# Designing a minibinder against a phage PNKP phosphatase domain

The target was the polynucleotide kinase PNKP phosphatase domain-containing protein from an uncultured Caudovirales phage.

Target sequence: MSSKNNDFELQQPLHKRNKTVVFDLDGTLADDMKYEKHHKVRHEGFAKEALNVNTNEDIVNKLRKAKTSGNNVVILTARSAHYRDETKKWLHKNEIPYDALVMRPTDNTEKDKKVKRELLEEDILPKFNVDKAYDDKKKNVKMFDKLGIDAKRVK

Starting binder: GFPPETRILILLAALQMGDDLKDEGVTDAEEIAQKAADAMPDFRELIKDPANRAEFLRKLRRRQ

This is the structural model for those sequences.
Amino acid sequence: MSSKNNDFELQQPLHKRNKTVVFDLDGTLADDMKYEKHHKVRHEGFAKEALNVNTNEDIVNKLRKAKTSGNNVVILTARSAHYRDETKKWLHKNEIPYDALVMRPTDNTEKDKKVKRELLEEDILPKFNVDKAYDDKKKNVKMFDKLGIDAKRVK
Amino acid sequence: GFPPETRILILLAALQMGDDLKDEGVTDAEEIAQKAADAMPDFRELIKDPANRAEFLRKLRRRQ
Repeated sequence: MSSKNNDFELQQPLHKRNKTVVFDLDGTLADDMKYEKHHKVRHEGFAKEALNVNTNEDIVNKLRKAKTSGNNVVILTARSAHYRDETKKWLHKNEIPYDALVMRPTDNTEKDKKVKRELLEEDILPKFNVDKAYDDKKKNVKMFDKLGIDAKRVK
Repeated sequence: GFPPETRILILLAALQMGDDLKDEGVTDAEEIAQKAADAMPDFRELIKDPANRAEFLRKLRRRQ
């Protein structure tokens, strides 16, 4: 898994002493794009949806509070890095601060949980002291629990 | 054909549909490929190339 496909640039002064909260994107910070399964084969359609999807404001507020409390914020998503620019625009438009945006590599077709576990273990845990996570999928919450991370299921 | 990155996105979408179909009890890989091709015109076009079809079936069968 190549970390060069992840966004550790302008929003990544690494504060290794600080605690880190990890947030999932689709179904957690953003509404679940139920319609999007059929739009994935039409990347232009998914790109438009990614720019305009509604926030889950309760979870976004938790993210903002974590950031103002001194935590690093890492966004971990199985969304393809092909849509990185649209994702960054959406995050900026909705005033969602983050220290790292970690996405599915553009050549990766693994199951969502598997790619997230690999990204977490290879790209996040070596750089961040992860204290808490938010994710809307039960199997992802269990993954965090097995790694000793306090995970909250969104919904 | 499709640009290389678009090809990967089409394949990913079809594999994710395959995961949903497996959750619904459809476990035969050839049946999954047919159902995905019926539902997704870009995937149907992609697998006219036998190499792409074989890659889909291999990945679908090996998914964990």

All structures and binding outcomes here were computed predictions, not measurements.

## Round 1: L9K and A13D

Swapping in L9K and A13D gave a weaker predicted binder. In the binder's first helix, L9 had packed against target loop residues H82 and Y83. Lysine kept Y83 and reached the target's F46 but left H82, while D13 lost alanine's faint touch on target V41. A charge may have suited this aromatic patch poorly, though neither mutation was tested alone. The starting design remained the template, the best design so far.

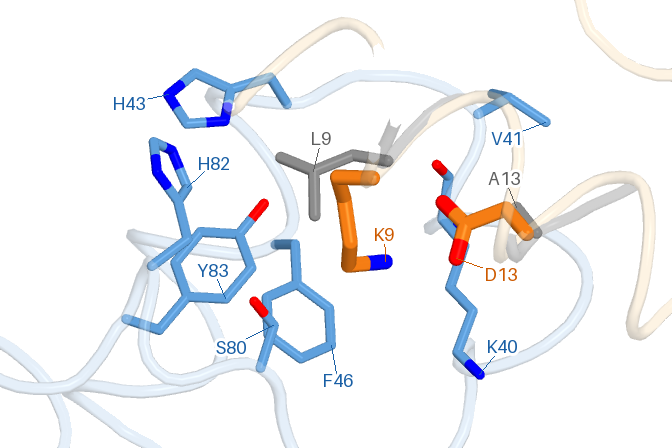
L9K and A13D near target V41, F46, H82 and Y83, with old side chains gray, new ones orange and target residues blue. The close-ups each come from a single predicted structure, whose polar contacts are dashed; the description keeps to bonds found in a majority of the models.

## Round 2: L15T and K59L

The variant carrying L15T and K59L was predicted to bind less strongly than the template. Both binder positions met the target's loop residue T109: L15 packed against it from helix 1, and K59 hydrogen-bonded to it from helix 4. The replacements only grazed it. Threonine is shorter than leucine, and leucine has no side-chain hydrogen-bond donor, so either could have loosened the hold.

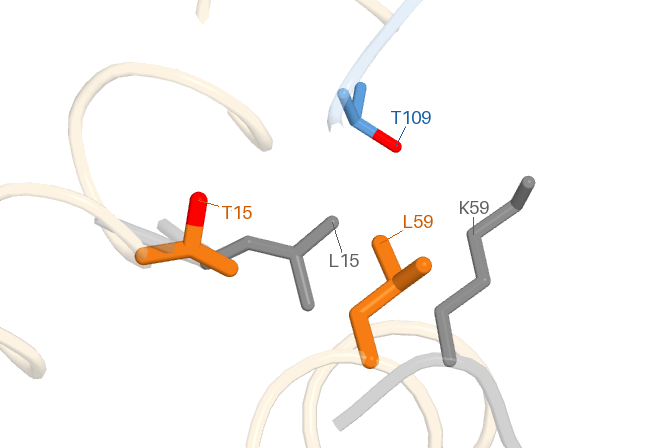
L15T and K59L beside target T109.

## Round 3: L9M, I10F, L15S and M40R

The effect of L9M, I10F, L15S and M40R was that predicted binding got much weaker. The variant could not be placed reliably on the target. The mutations altered binder L9 on target H82 and Y83, L15 on target T109, and the loop residue M40 on target V41; I10 had made no lasting contact. Lost nonpolar packing was a plausible cause, but no single mutation could be blamed.

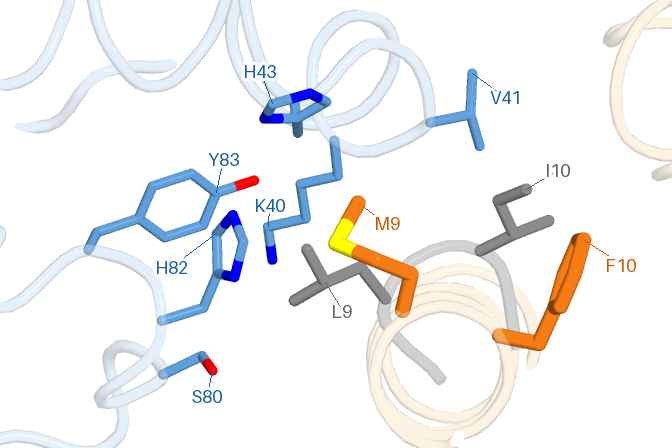
L9M and I10F, laid onto the template's pose, near target V41, H43, H82 and Y83.

## Round 4: L9I and L12Y

The binder was changed by L9I and L12Y, and predicted binding was impaired. Isoleucine still packed against target H82 and Y83. Tyrosine preserved L12's packing on the target's strand residue R104 and on T109, and added hydrogen bonds to target R104 and D112. These contacts did not explain the decline.

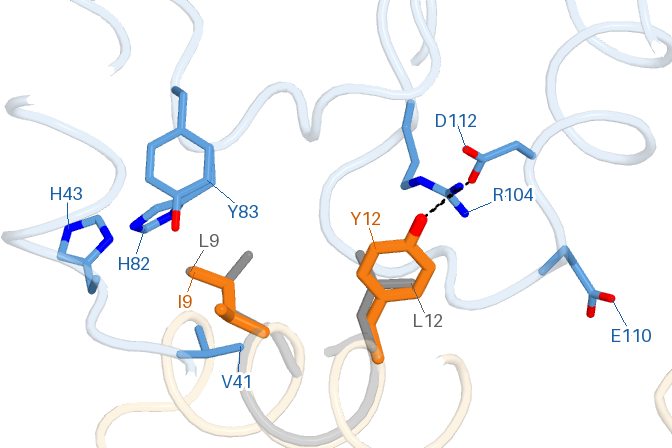
L9I and L12Y with target H82, Y83, R104 and D112.

## Round 5: E5V, Q16R, K22I and F56Y

Together, E5V, Q16R, K22I and F56Y appeared to impair modelled binding severely. No dependable binding arrangement emerged. Binder E5 had packed against and hydrogen-bonded to target H82, and Q16 had hydrogen-bonded to target D112; K22 and F56 had no regular partners. Valine could not form E5's hydrogen bond, and arginine may have been repelled by the target's nearby R104, but their effects could not be separated.

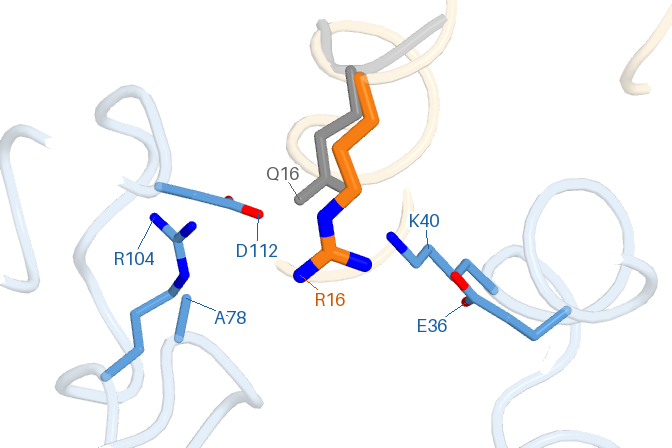
Q16R, overlaid on the template's pose, near target K40, R104 and D112.

## Round 6: D19I

With D19I swapped in, the design ended up a far weaker predicted binder. Its position on the target became uncertain. D19, in binder helix 1, had rested against the target's loop residue K111. This single mutation suggested that an acid suited the positively charged surroundings much better than a branched hydrocarbon did.

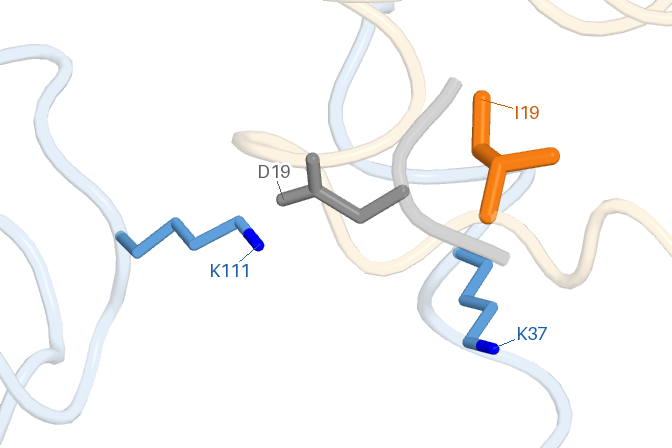
D19I, placed on the template's pose, beside target K37 and K111.

## Round 7: L9F and L12P

The L9F and L12P variant was expected to bind much less strongly than the template. The model found no convincing way to dock it. Both leucines had packed on the target, L9 against H82 and Y83 and L12 against R104 and T109. Proline lacks the backbone NH that a helix needs and may have distorted helix 1, although the bulkier phenylalanine could also have contributed.

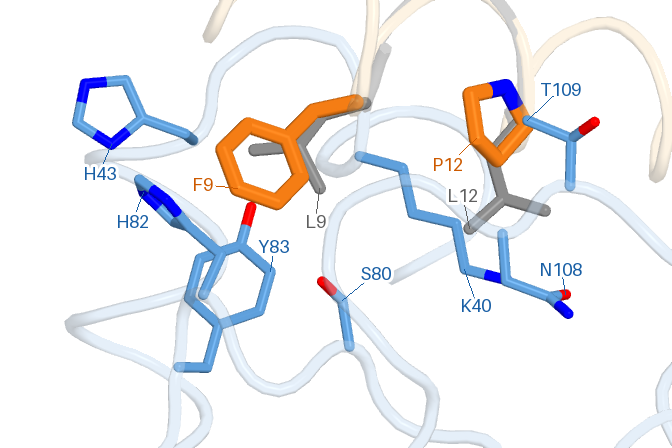
L9F and L12P, laid onto the template's pose, near target H82, Y83 and T109.

## Round 8: L12Y

The effect of L12Y alone was that computed binding got weaker. As in round 4, tyrosine packed on target R104 and T109 and hydrogen-bonded to R104 and D112. Farther along the helix, however, binder D19 lost its contact with target K111. The larger ring may have shifted the helix, and burying a hydroxyl carries a cost in lost hydration. The added hydrogen bonds were not enough to make it preferable to leucine.

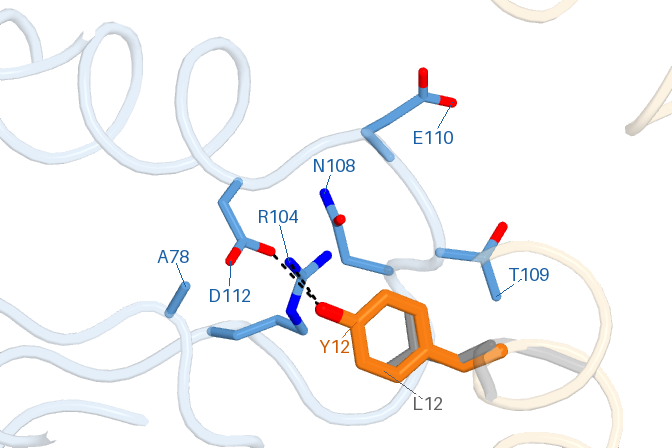
L12Y among target R104, T109 and D112.

## Round 9: E5R and L11M

The binder received E5R and L11M, and a large loss of predicted binding followed. The modelled complex was too uncertain to read contacts from. Binder L11 had not steadily touched the target, so the charge reversal at E5, the partner of target H82, was the likelier cause, though it was not isolated.

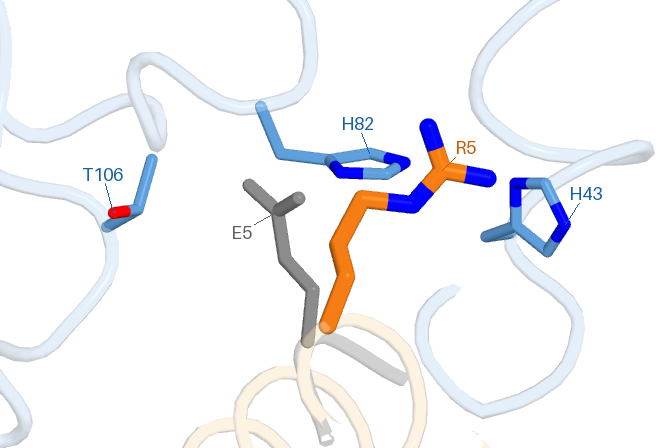
E5R, overlaid on the template's pose, near target H43, H82 and T106.

## Round 10: E5D and R63M

E5D with R63M appeared to weaken predicted binding greatly. Aspartate kept binder E5's charge but lost its contact with target H82, perhaps because it was too short. In helix 4, methionine retained R63's packing on target K111 but not its hydrogen bond to the backbone of T109. Binder D19 gained salt bridges to target K111 and K139, which evidently did not compensate.

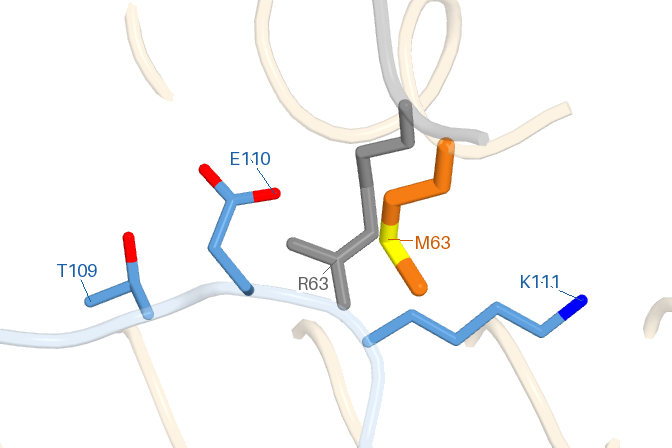
R63M beside target T109, E110 and K111.

## Round 11: Q16E

Swapping in Q16E produced a stronger predicted binder. In helix 1, glutamine had hydrogen-bonded to target D112, whereas glutamate formed a salt bridge with target R104. The two side chains are almost the same size, so the gain probably came from pairing a negative charge with the arginine on which binder L12 already packed. This variant became the template.

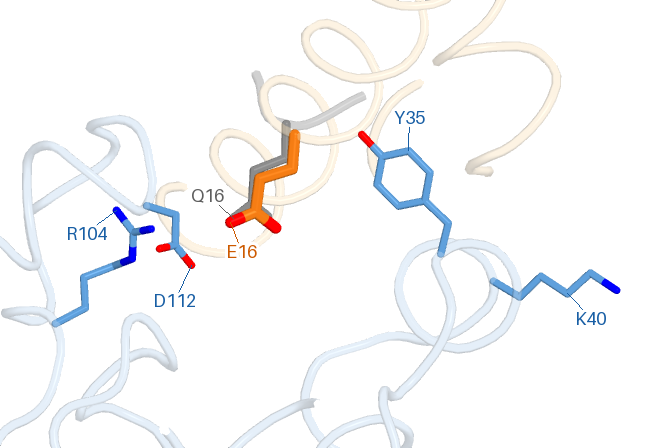
Q16E with target Y35, K40, R104 and D112.

## Round 12: E5V

The E5V variant was predicted to bind far less strongly than the new template. It had no reliable placement on the target. In this template, binder E5 packed on target H82 without the earlier hydrogen bond, so that bond could not be the whole explanation. Glutamate's length, charge and compatibility with a helix may all have mattered. The result also suggested that E5V could have accounted for much of the loss in round 5.

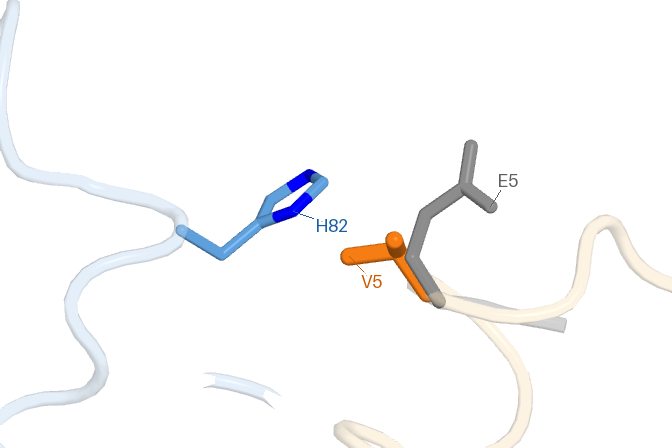
E5V, placed on the template's pose, next to target H82.

## Round 13: I8D and A39R

The effect of I8D and A39R was that predicted binding got weaker. Binder I8, in helix 1, had packed on the target's loop residue D107, and aspartate kept that contact, putting like charges together. In helix 2, A39 had brushed target H39, and arginine brushed both H39 and the positively charged K40. Repulsion at either site was plausible. Binder D19 also lost its packing on target K111.

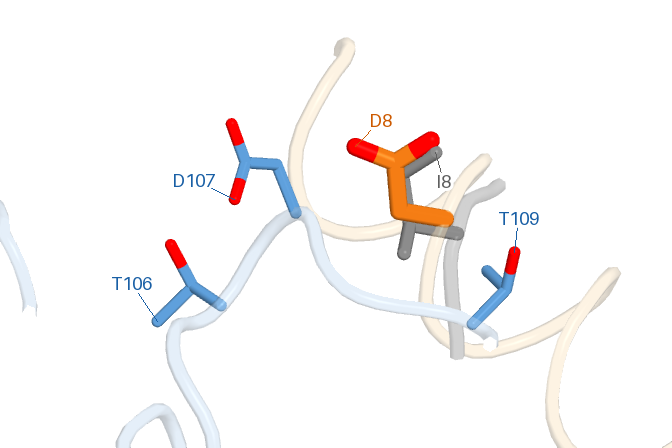
I8D beside target T106, D107 and T109.

## Round 14: E5V, M40L, F56Y and L60V

The binder was changed by E5V, M40L, F56Y and L60V, and modelled binding was badly impaired. The docking again became uncertain. Of the mutated residues, only E5 had a steady target partner in this template, H82. Since E5V alone had caused a large decline, the round revealed little about the other mutations.

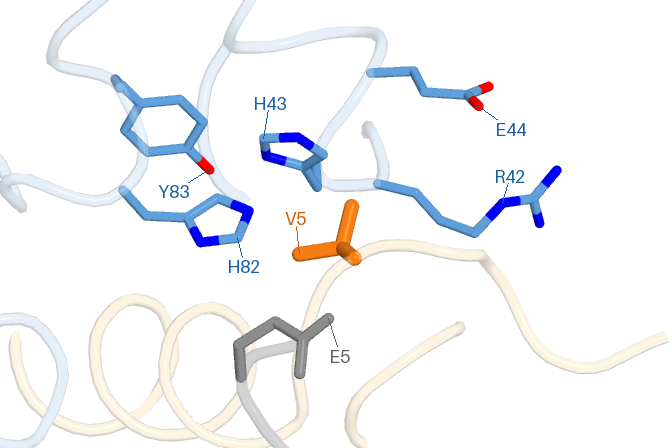
E5V, laid onto the template's pose, near target H43, H82 and Y83.

## Round 15: A13Q, K22I, M40L and R58E

A13Q, K22I, M40L and R58E appeared to improve predicted binding. None of the original residues had held a steady contact in the template. Afterward, only Q13 reached the target, lightly touching Y35, V41 and H43. Elsewhere, binder I10 began packing on the target's helical residue H43, and binder D42 hydrogen-bonded to that residue's backbone. The binder may have settled differently, or benefited from shedding positive charge near a lysine-rich surface. No mutation could be credited alone, and all were carried into the next template.

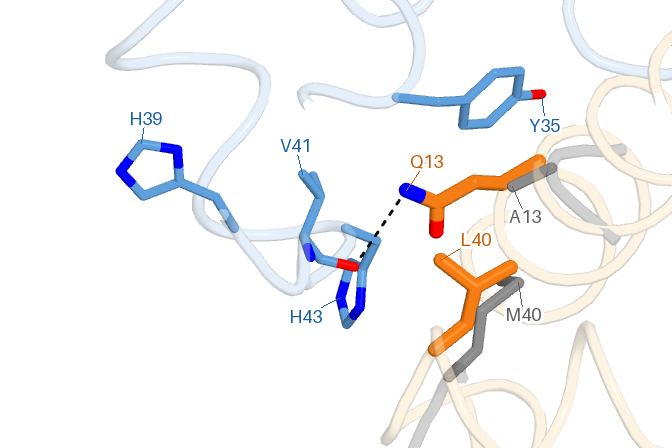
A13Q and M40L near target Y35, H39, V41 and H43.

## Round 16: L60V and R62E

The variant with L60V and R62E was predicted to bind more strongly than the template. Neither helix 4 position steadily contacted the target before or after, and binder K59 lost its hydrogen bond to target T109. The contacts did not account for the gain; altered helix packing or a more negative overall charge were possibilities. Both mutations were kept.

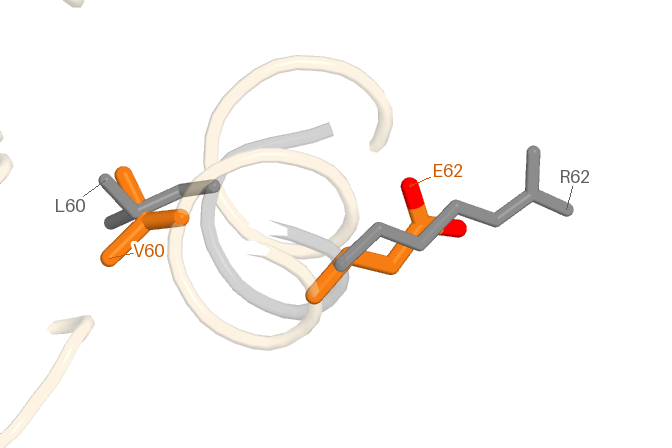
L60V and R62E, with no target residue close enough to be drawn.

## The final design

The round 16 variant was the best overall, with a confidently modelled interface and far stronger predicted binding than the start. It carried A13Q, Q16E, K22I, M40L, R58E, L60V and R62E.

Final binder: GFPPETRILILLQALEMGDDLIDEGVTDAEEIAQKAADALPDFRELIKDPANRAEFLEKVRERQ

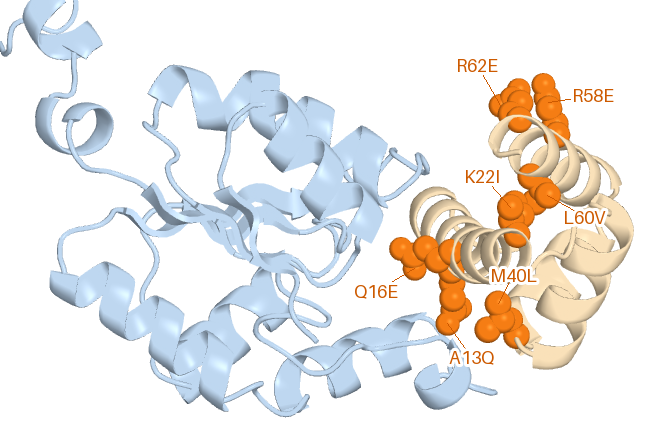
The whole final complex, with the target pale blue, the binder pale orange and side chains that differ from the start as orange spheres.

## What the target wanted

The predictions favored an interface carried mainly by binder helix 1, with aliphatic side chains on the target's loops: I8 on D107, L9 on H82 and Y83, L12 on R104 and T109, and L15 on T109. Binder T6 and M17 added packing on target H43 and Y35, and P41 on target K40, although those positions were never varied.

Around this core, the models favored acids facing the target's basic residues. Binder E16 paired with target R104, the only gain traced to a single mutation, and D19 rested on K111. Binder D23 and D42 formed salt bridges with target K139 and R42. From helix 4, binder R63 packed on target K111 and hydrogen-bonded to that loop, including the backbone of T109. Glutamate was also preferred at binder position 5, even though its contact with target H82 was no longer evident in the final model.

The clearest substitutions to avoid in the binder, by these predictions, were valine at 5, tyrosine at 12 and isoleucine at 19. Combined mutations argued more tentatively against a charge at 8 or 9, proline at 12, a small polar residue at 15 and the loss of arginine at 63.